Reading the interface of a minibinder for galactose-1-phosphate uridylyltransferase

We start with an 86-residue helical minibinder set against galactose-1-phosphate uridylyltransferase from Bacillota. Every structure and binding outcome described here is computed, not measured.

Target sequence: MGRTHLHFDMQIGRKKPESIHNRDASCPFCERNSLTDVLEQRDSMIWLKNKFPVLQDTVQTVLVESDECDGDWSVYSKEHVRNLLAFGVEKWMAMERSKDFQSVLFFKNHGPYSGGSIRHPHMQIVGLNQYDYLQQVKQSDFEGIVIDQEDGVEVTLSTQPRASFFEYNVVLSNHDRLGRMAEYLQILAHWILNHVNPRFQSYNFFFYHWEGKLVAKVVPRFVTSPLFVGYSIPQVANNLEEVVREIRSHYF

Starting binder: GINFFKVYIDNKNYLEKLIDKLYKKGESIPDIRYKALMTYAEMGMKVYEELEKRGEFNGENKFYAQQVGDALLTAVFQKLEELKKQ

The binder presents its second and third helices and the loop between them. Helix 2 lies across the target's aromatic residues Phe165, Phe200, Phe222 and Tyr113. The connecting loop meets target Glu18 and His21. Helix 3 runs from target Met10 and Arg14, past the loop around Ser225, to Ala163. Each round alters the parent, meaning the best design so far.

Round 1. Binder Glu60 to Val improves predicted binding. Near the start of helix 3, the glutamate rests against target Met10 and Arg14 and forms a salt bridge with the arginine. Valine gives up the bridge but keeps both neighbors, and its small hydrocarbon side chain plausibly suits their nonpolar portions. Elsewhere, the backbone of binder Phe57 gains a hydrogen bond to target Asn22, while binder Phe63 leaves Met10. Val60 is carried forward.

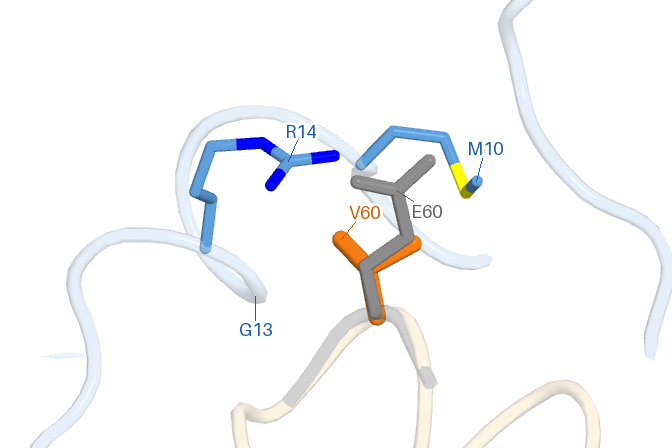
Binder Glu60 to Val beside target Met10, Gly13 and Arg14, with the old side chain gray, the new one orange and target residues blue. Throughout, dashed lines are the polar contacts of just the one model drawn; the text counts only contacts that most of the models share.

Round 2. With binder Met45 to Val and Gln66 to Tyr, the variant is predicted to engage the target far less strongly than the parent. No reliable placement emerges. In the parent, Met45 reaches from helix 2 to target Tyr113, Arg199 and Phe200, and Gln66 lies against target Thr224 and Ser225. Valine may be too short for the first site, or tyrosine too bulky for the second; we cannot separate the two.

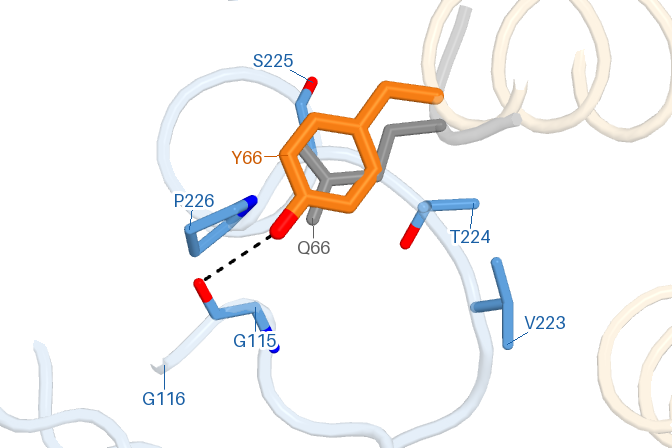
Binder Gln66 to Tyr, with target Gly115, Gly116 and Val223 through Pro226.

Round 3. The binder Met38 to Phe variant is a weaker predicted binder than the parent. Both side chains sit against target Phe165 from helix 2. Two aromatic rings can pair well, but here the ring finds no new partner, and the contacts do not explain the loss. Met38 stays.

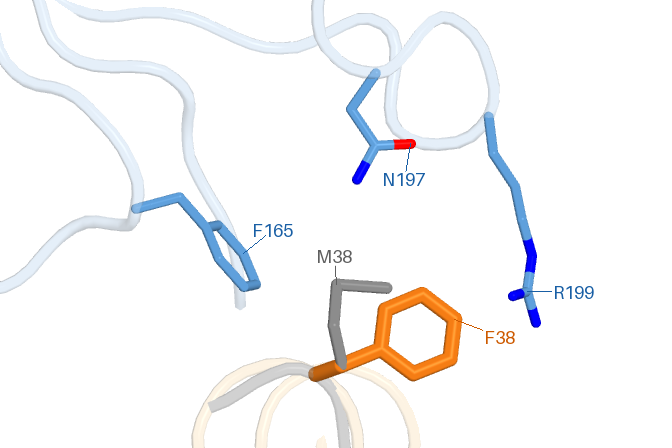
Binder Met38 to Phe, with target Phe165, Asn197 and Arg199.

Round 4. With binder Tyr34 to Gln and Gln66 to Glu, the modelled complex seems more tightly bound. Position 34, on helix 2, still touches target Phe165, now with a slimmer, more flexible side chain. Position 66, on helix 3, keeps its shape and its contact with target Thr224 and Ser225 while acquiring a negative charge. The unchanged partners leave the gain unexplained, and neither substitution can claim it alone. Both enter the parent.

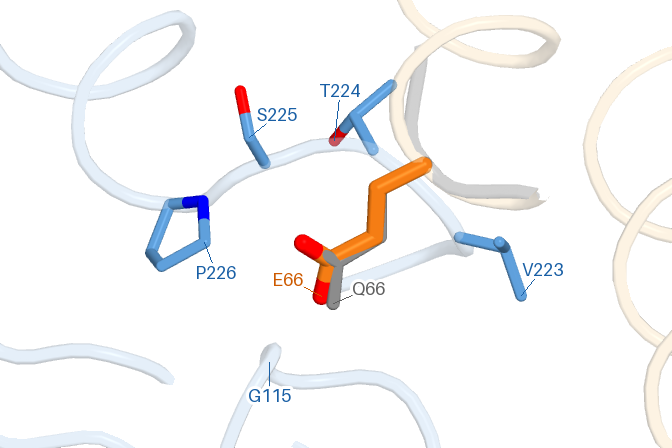
Binder Gln66 to Glu, with target Gly115 and Val223 through Pro226.

Round 5. For binder Gly44 to Leu with Gly69 to Thr, predicted binding suffers badly, and the binder cannot be placed with confidence. In the parent, Gly44 on helix 2 grazes target Val223, and Gly69 on helix 3 grazes Val223 and Thr224. Light contact need not mean spare room. Glycine may be what lets the helices approach this loop, though either substitution could be responsible.

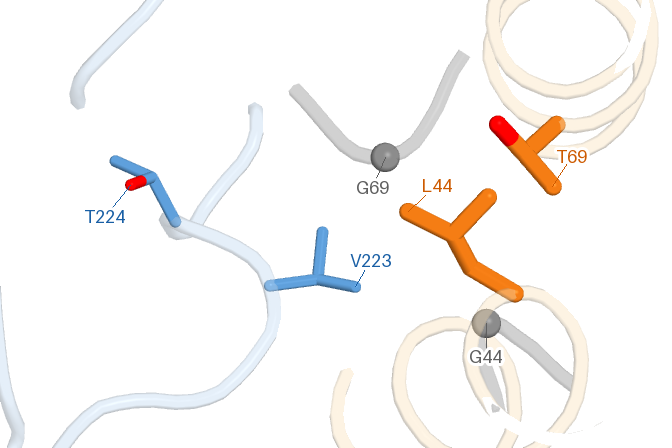
Binder Gly44 to Leu and Gly69 to Thr, with target Val223 and Thr224.

Round 6. The variant with binder Leu37 to Ser and Glu66 to Pro is expected to engage the target much less strongly than the parent. Again there is no dependable bound arrangement. Serine removes a hydrophobic side chain that brushes target Ala163, Ser164 and Phe165. Proline, which lacks a backbone amide hydrogen, may distort helix 3 where it meets target Thr224 and Ser225. Either change, or both, could be costly.

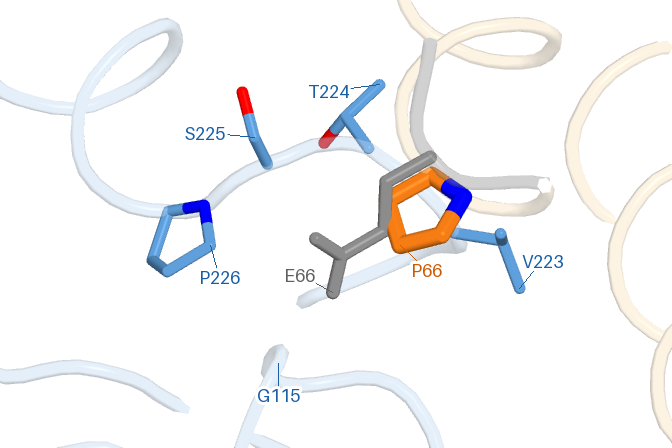
Binder Glu66 to Pro, with the variant laid onto the earlier design's pose beside target Gly115 and Val223 through Pro226.

Round 7. Binder Tyr40 to Leu with Thr74 to Leu gives a stronger predicted binder than the parent. On helix 2, Tyr40 hydrogen-bonds to the backbone of target Val223 and touches Thr224; leucine trades these for contact with target Phe222. On helix 3, Thr74 only skims target Phe228, whereas leucine settles against it. Binder Gln34 also gains a hydrogen bond to the target Phe165 backbone, and binder Leu37 and Asp70 rest against target Ser164 and Ser225, respectively. Matching leucines to aromatic rings is a plausible source of the joint gain. We keep both.

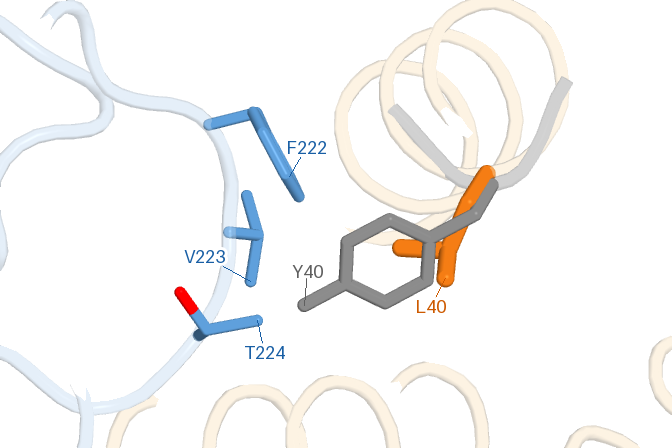
Binder Tyr40 to Leu, with target Phe222, Val223 and Thr224.

Round 8. With binder Phe57 to Met, the modelled complex seems about as tightly bound as before. This loop residue keeps its contact with target His21 but loses Glu18 and the backbone hydrogen bond to Asn22. Binder Lys62 shifts its packing from target Glu18 to Gly115. The ring appears dispensable, but with no gain the parent retains Phe57.

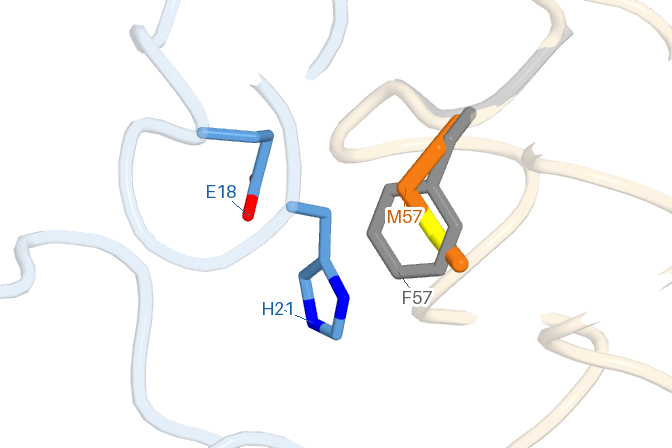
Binder Phe57 to Met, with target Glu18 and His21.

Round 9. On changing binder Arg33 to Tyr and Asn58 to Gln, predicted binding suffers. Arg33, on helix 2, hydrogen-bonds to the backbone of target Pro161 and Ser164; tyrosine instead leans on Phe165. Binder Gln34 loses its hydrogen bond to that residue, and binder Phe77 leaves target Arg162. Loop position 58 remains peripheral, although binder Val60 gains contact with target Gly13. The lost hydrogen bonds may contribute, but this pair does not establish a cause.

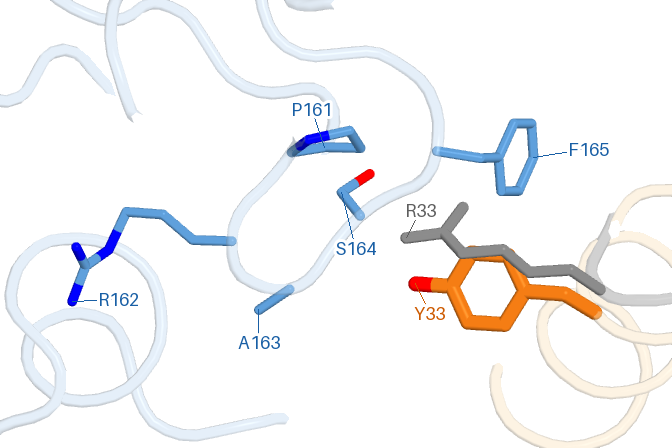
Binder Arg33 to Tyr, with target Pro161 through Phe165.

Round 10. The binder Phe77 to Thr variant is predicted to engage the target about as strongly as the parent. Late in helix 3, phenylalanine covers target Arg162 and Ala163, while threonine holds no lasting contact. Binder Met38 picks up target Phe200. Either that compensates, or this edge of the interface contributes little. Phe77 remains.

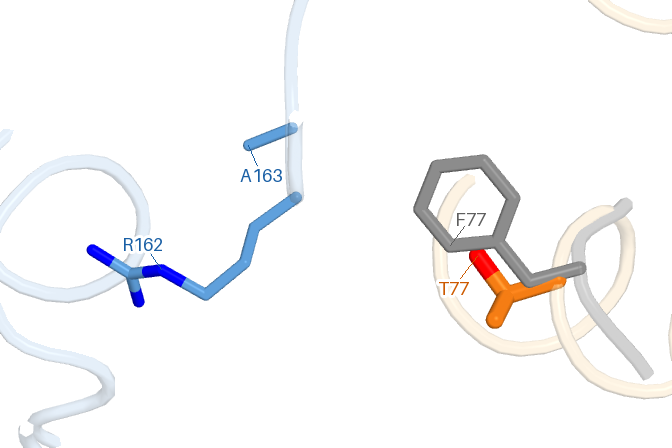
Binder Phe77 to Thr, with target Arg162 and Ala163.

Round 11. The binder Gly69 to Asp variant is a far weaker predicted binder than the parent. Glycine lies close to target Val223 and Thr224, but aspartate is found against Arg199, suggesting that the binder has shifted. Binder Gln34 loses both its hydrogen bond and its packing with target Phe165, and binder Lys62 no longer rests on target Glu18. This single substitution supports the suspicion from round 5 that position 69 has little room for a side chain.

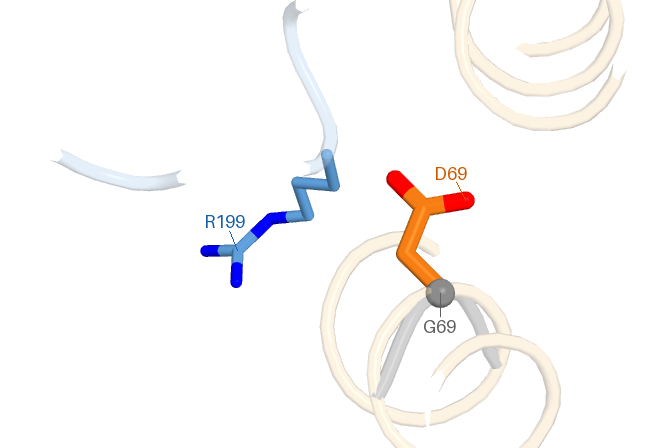
Binder Gly69 to Asp near target Arg199, with the old binder laid onto the new pose.

Round 12. With binder Ala41 to Leu and Glu66 to Asp, the modelled complex seems more loosely bound. Ala41, on helix 2, fits against target Phe200 and Phe222. Leucine also reaches Phe165 and Arg199, but binder Met45 loses target Phe200 and binder Phe77 loses target Arg162. Asp66 keeps the glutamate's partners. The leucine may crowd its neighbors, though the shorter acid could also matter. More contacts need not mean a better fit.

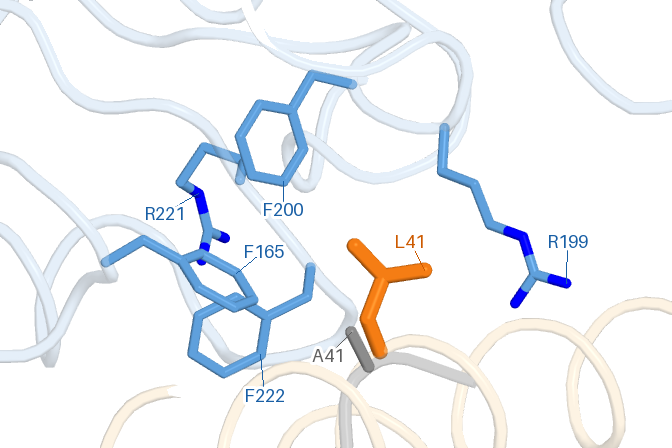
Binder Ala41 to Leu, with target Phe165, Arg199, Phe200, Arg221 and Phe222.

Round 13. For binder Gly59 to Asp with Asp70 to Phe, both on helix 3, predicted binding suffers greatly. Gly59 makes a backbone-to-backbone hydrogen bond with target Gly13. Aspartate instead touches Gly13, forms a salt bridge with target Lys16 and hydrogen-bonds to target Ser117, while binder Lys62 loses its bridge to target Glu18. Phe70 keeps contact with target Phe228 and gains a backbone hydrogen bond to Thr224, but gives up Asp70's bonds to the side chain and backbone of Ser225. Binder Glu66 also leaves Ser225. The new interactions seem poor compensation for disturbing these polar sites.

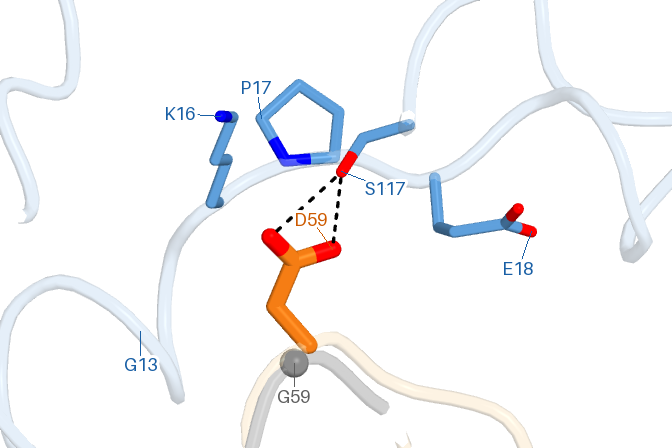
Binder Gly59 to Asp, with target Gly13, Lys16, Pro17, Glu18 and Ser117.

Round 14. The variant with binder Met38 to Phe and Val60 to Glu is expected to engage the target about as strongly as the parent. Phe38 again touches target Phe165. Glu60 restores the salt bridge to target Arg14 and reverses the neighboring changes of round 1. Both residues were the less favored choice earlier, so their effects may depend on the surrounding sequence; the contacts do not say how. The parent stands.

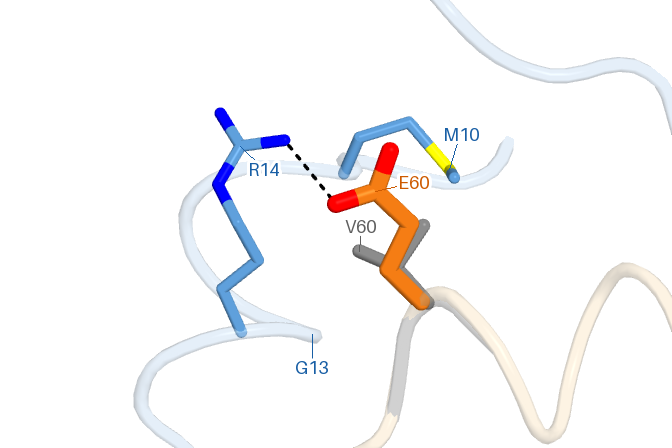
Binder Val60 to Glu, with target Met10, Gly13 and Arg14.

Round 15. Binder Met38 to Tyr with Ala41 to Ile gives a weaker predicted binder than the parent. Tyr38 stays against target Phe165, and Ile41 adds that ring to its contacts with Phe200 and Phe222. Binder Gln34 loses its hydrogen bond to Phe165, and binder Leu37 leaves target Ser164. As in round 12, extra bulk may unseat helix 2, although position 41 is not changed alone in either case.

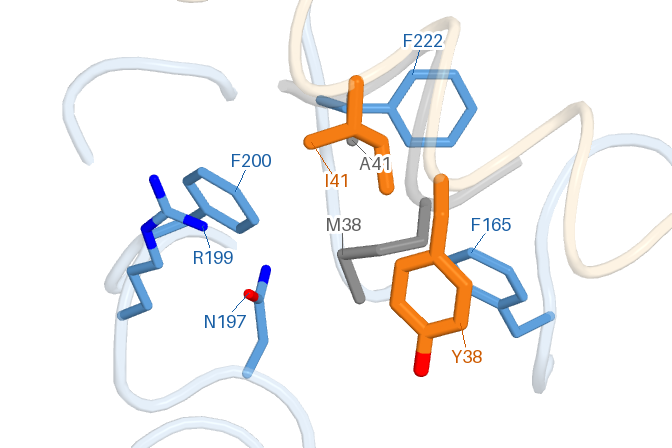
Binder Ala41 to Ile and Met38 to Tyr, with target Phe165, Asn197, Arg199, Phe200 and Phe222.

Round 16. With binder Arg33 to His and Met38 to Leu, the modelled complex seems just about as tightly bound. Histidine exchanges the hydrogen bonds to target Pro161 and Ser164 for contact with Phe165. Leu38 leaves Phe165 and only brushes target Asn197 and Phe200, and binder Gln34 loses its hydrogen bond. Since round 9 loses these same bonds, their loss alone is unlikely to explain that outcome. Neither substitution is kept.

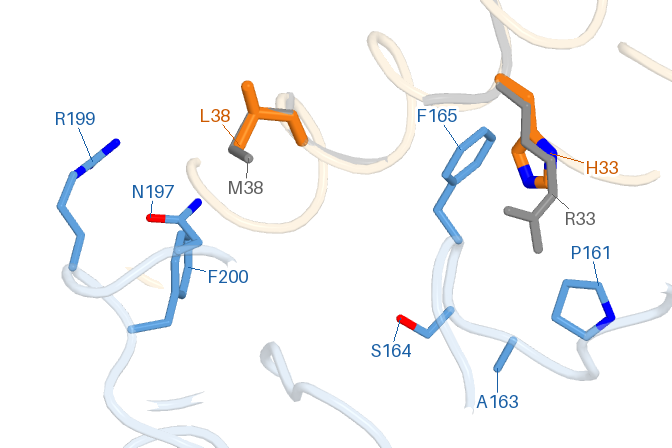
Binder Arg33 to His and Met38 to Leu, with target Pro161, Ala163, Ser164, Phe165, Asn197, Arg199 and Phe200.

The best design is the one from round 7, carrying Tyr34 to Gln, Tyr40 to Leu, Glu60 to Val, Gln66 to Glu and Thr74 to Leu. It is predicted to bind far better than the starting design, with a confidently modelled interface.

Final binder: GINFFKVYIDNKNYLEKLIDKLYKKGESIPDIRQKALMTLAEMGMKVYEELEKRGEFNGVNKFYAEQVGDALLLAVFQKLEELKKQ

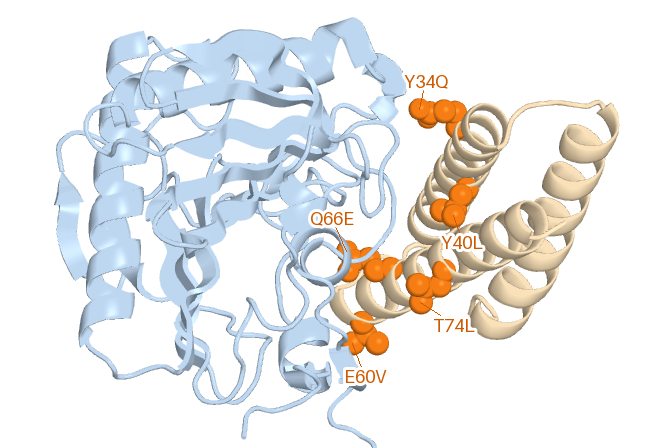
The whole final complex, with the target pale blue, the binder pale orange and side chains that differ from the start shown as orange spheres.

What does this target want? The predictions favor aliphatic side chains against its aromatic rings: binder Leu37 and Met38 at target Phe165, Leu40 and a small Ala41 at Phe222, Met45 at Tyr113 and Phe200, and Leu74 at Phe228. Binder Tyr48, beside target His21 and Tyr113, and Phe63, against target Phe8 and Gln235 through Ala237, supply aromatic contacts that remain untested.

The favored designs also keep polar partners for the target's loops: binder Lys62 for Glu18 and Ser117, Asp70 for Ser225, and Glu66 alongside Thr224 and Ser225. Gln34 and Val60 belong to the best combination, though valine's advantage seems to depend on context. Binder positions 57 and 77 appear more forgiving.

Finally, the predictions favor keeping glycine at binder position 69 and, on the less direct evidence of paired substitutions, at 44 and 59. They discourage bulk at 41, proline or a large ring at 66, and adding contacts at the expense of the existing fit.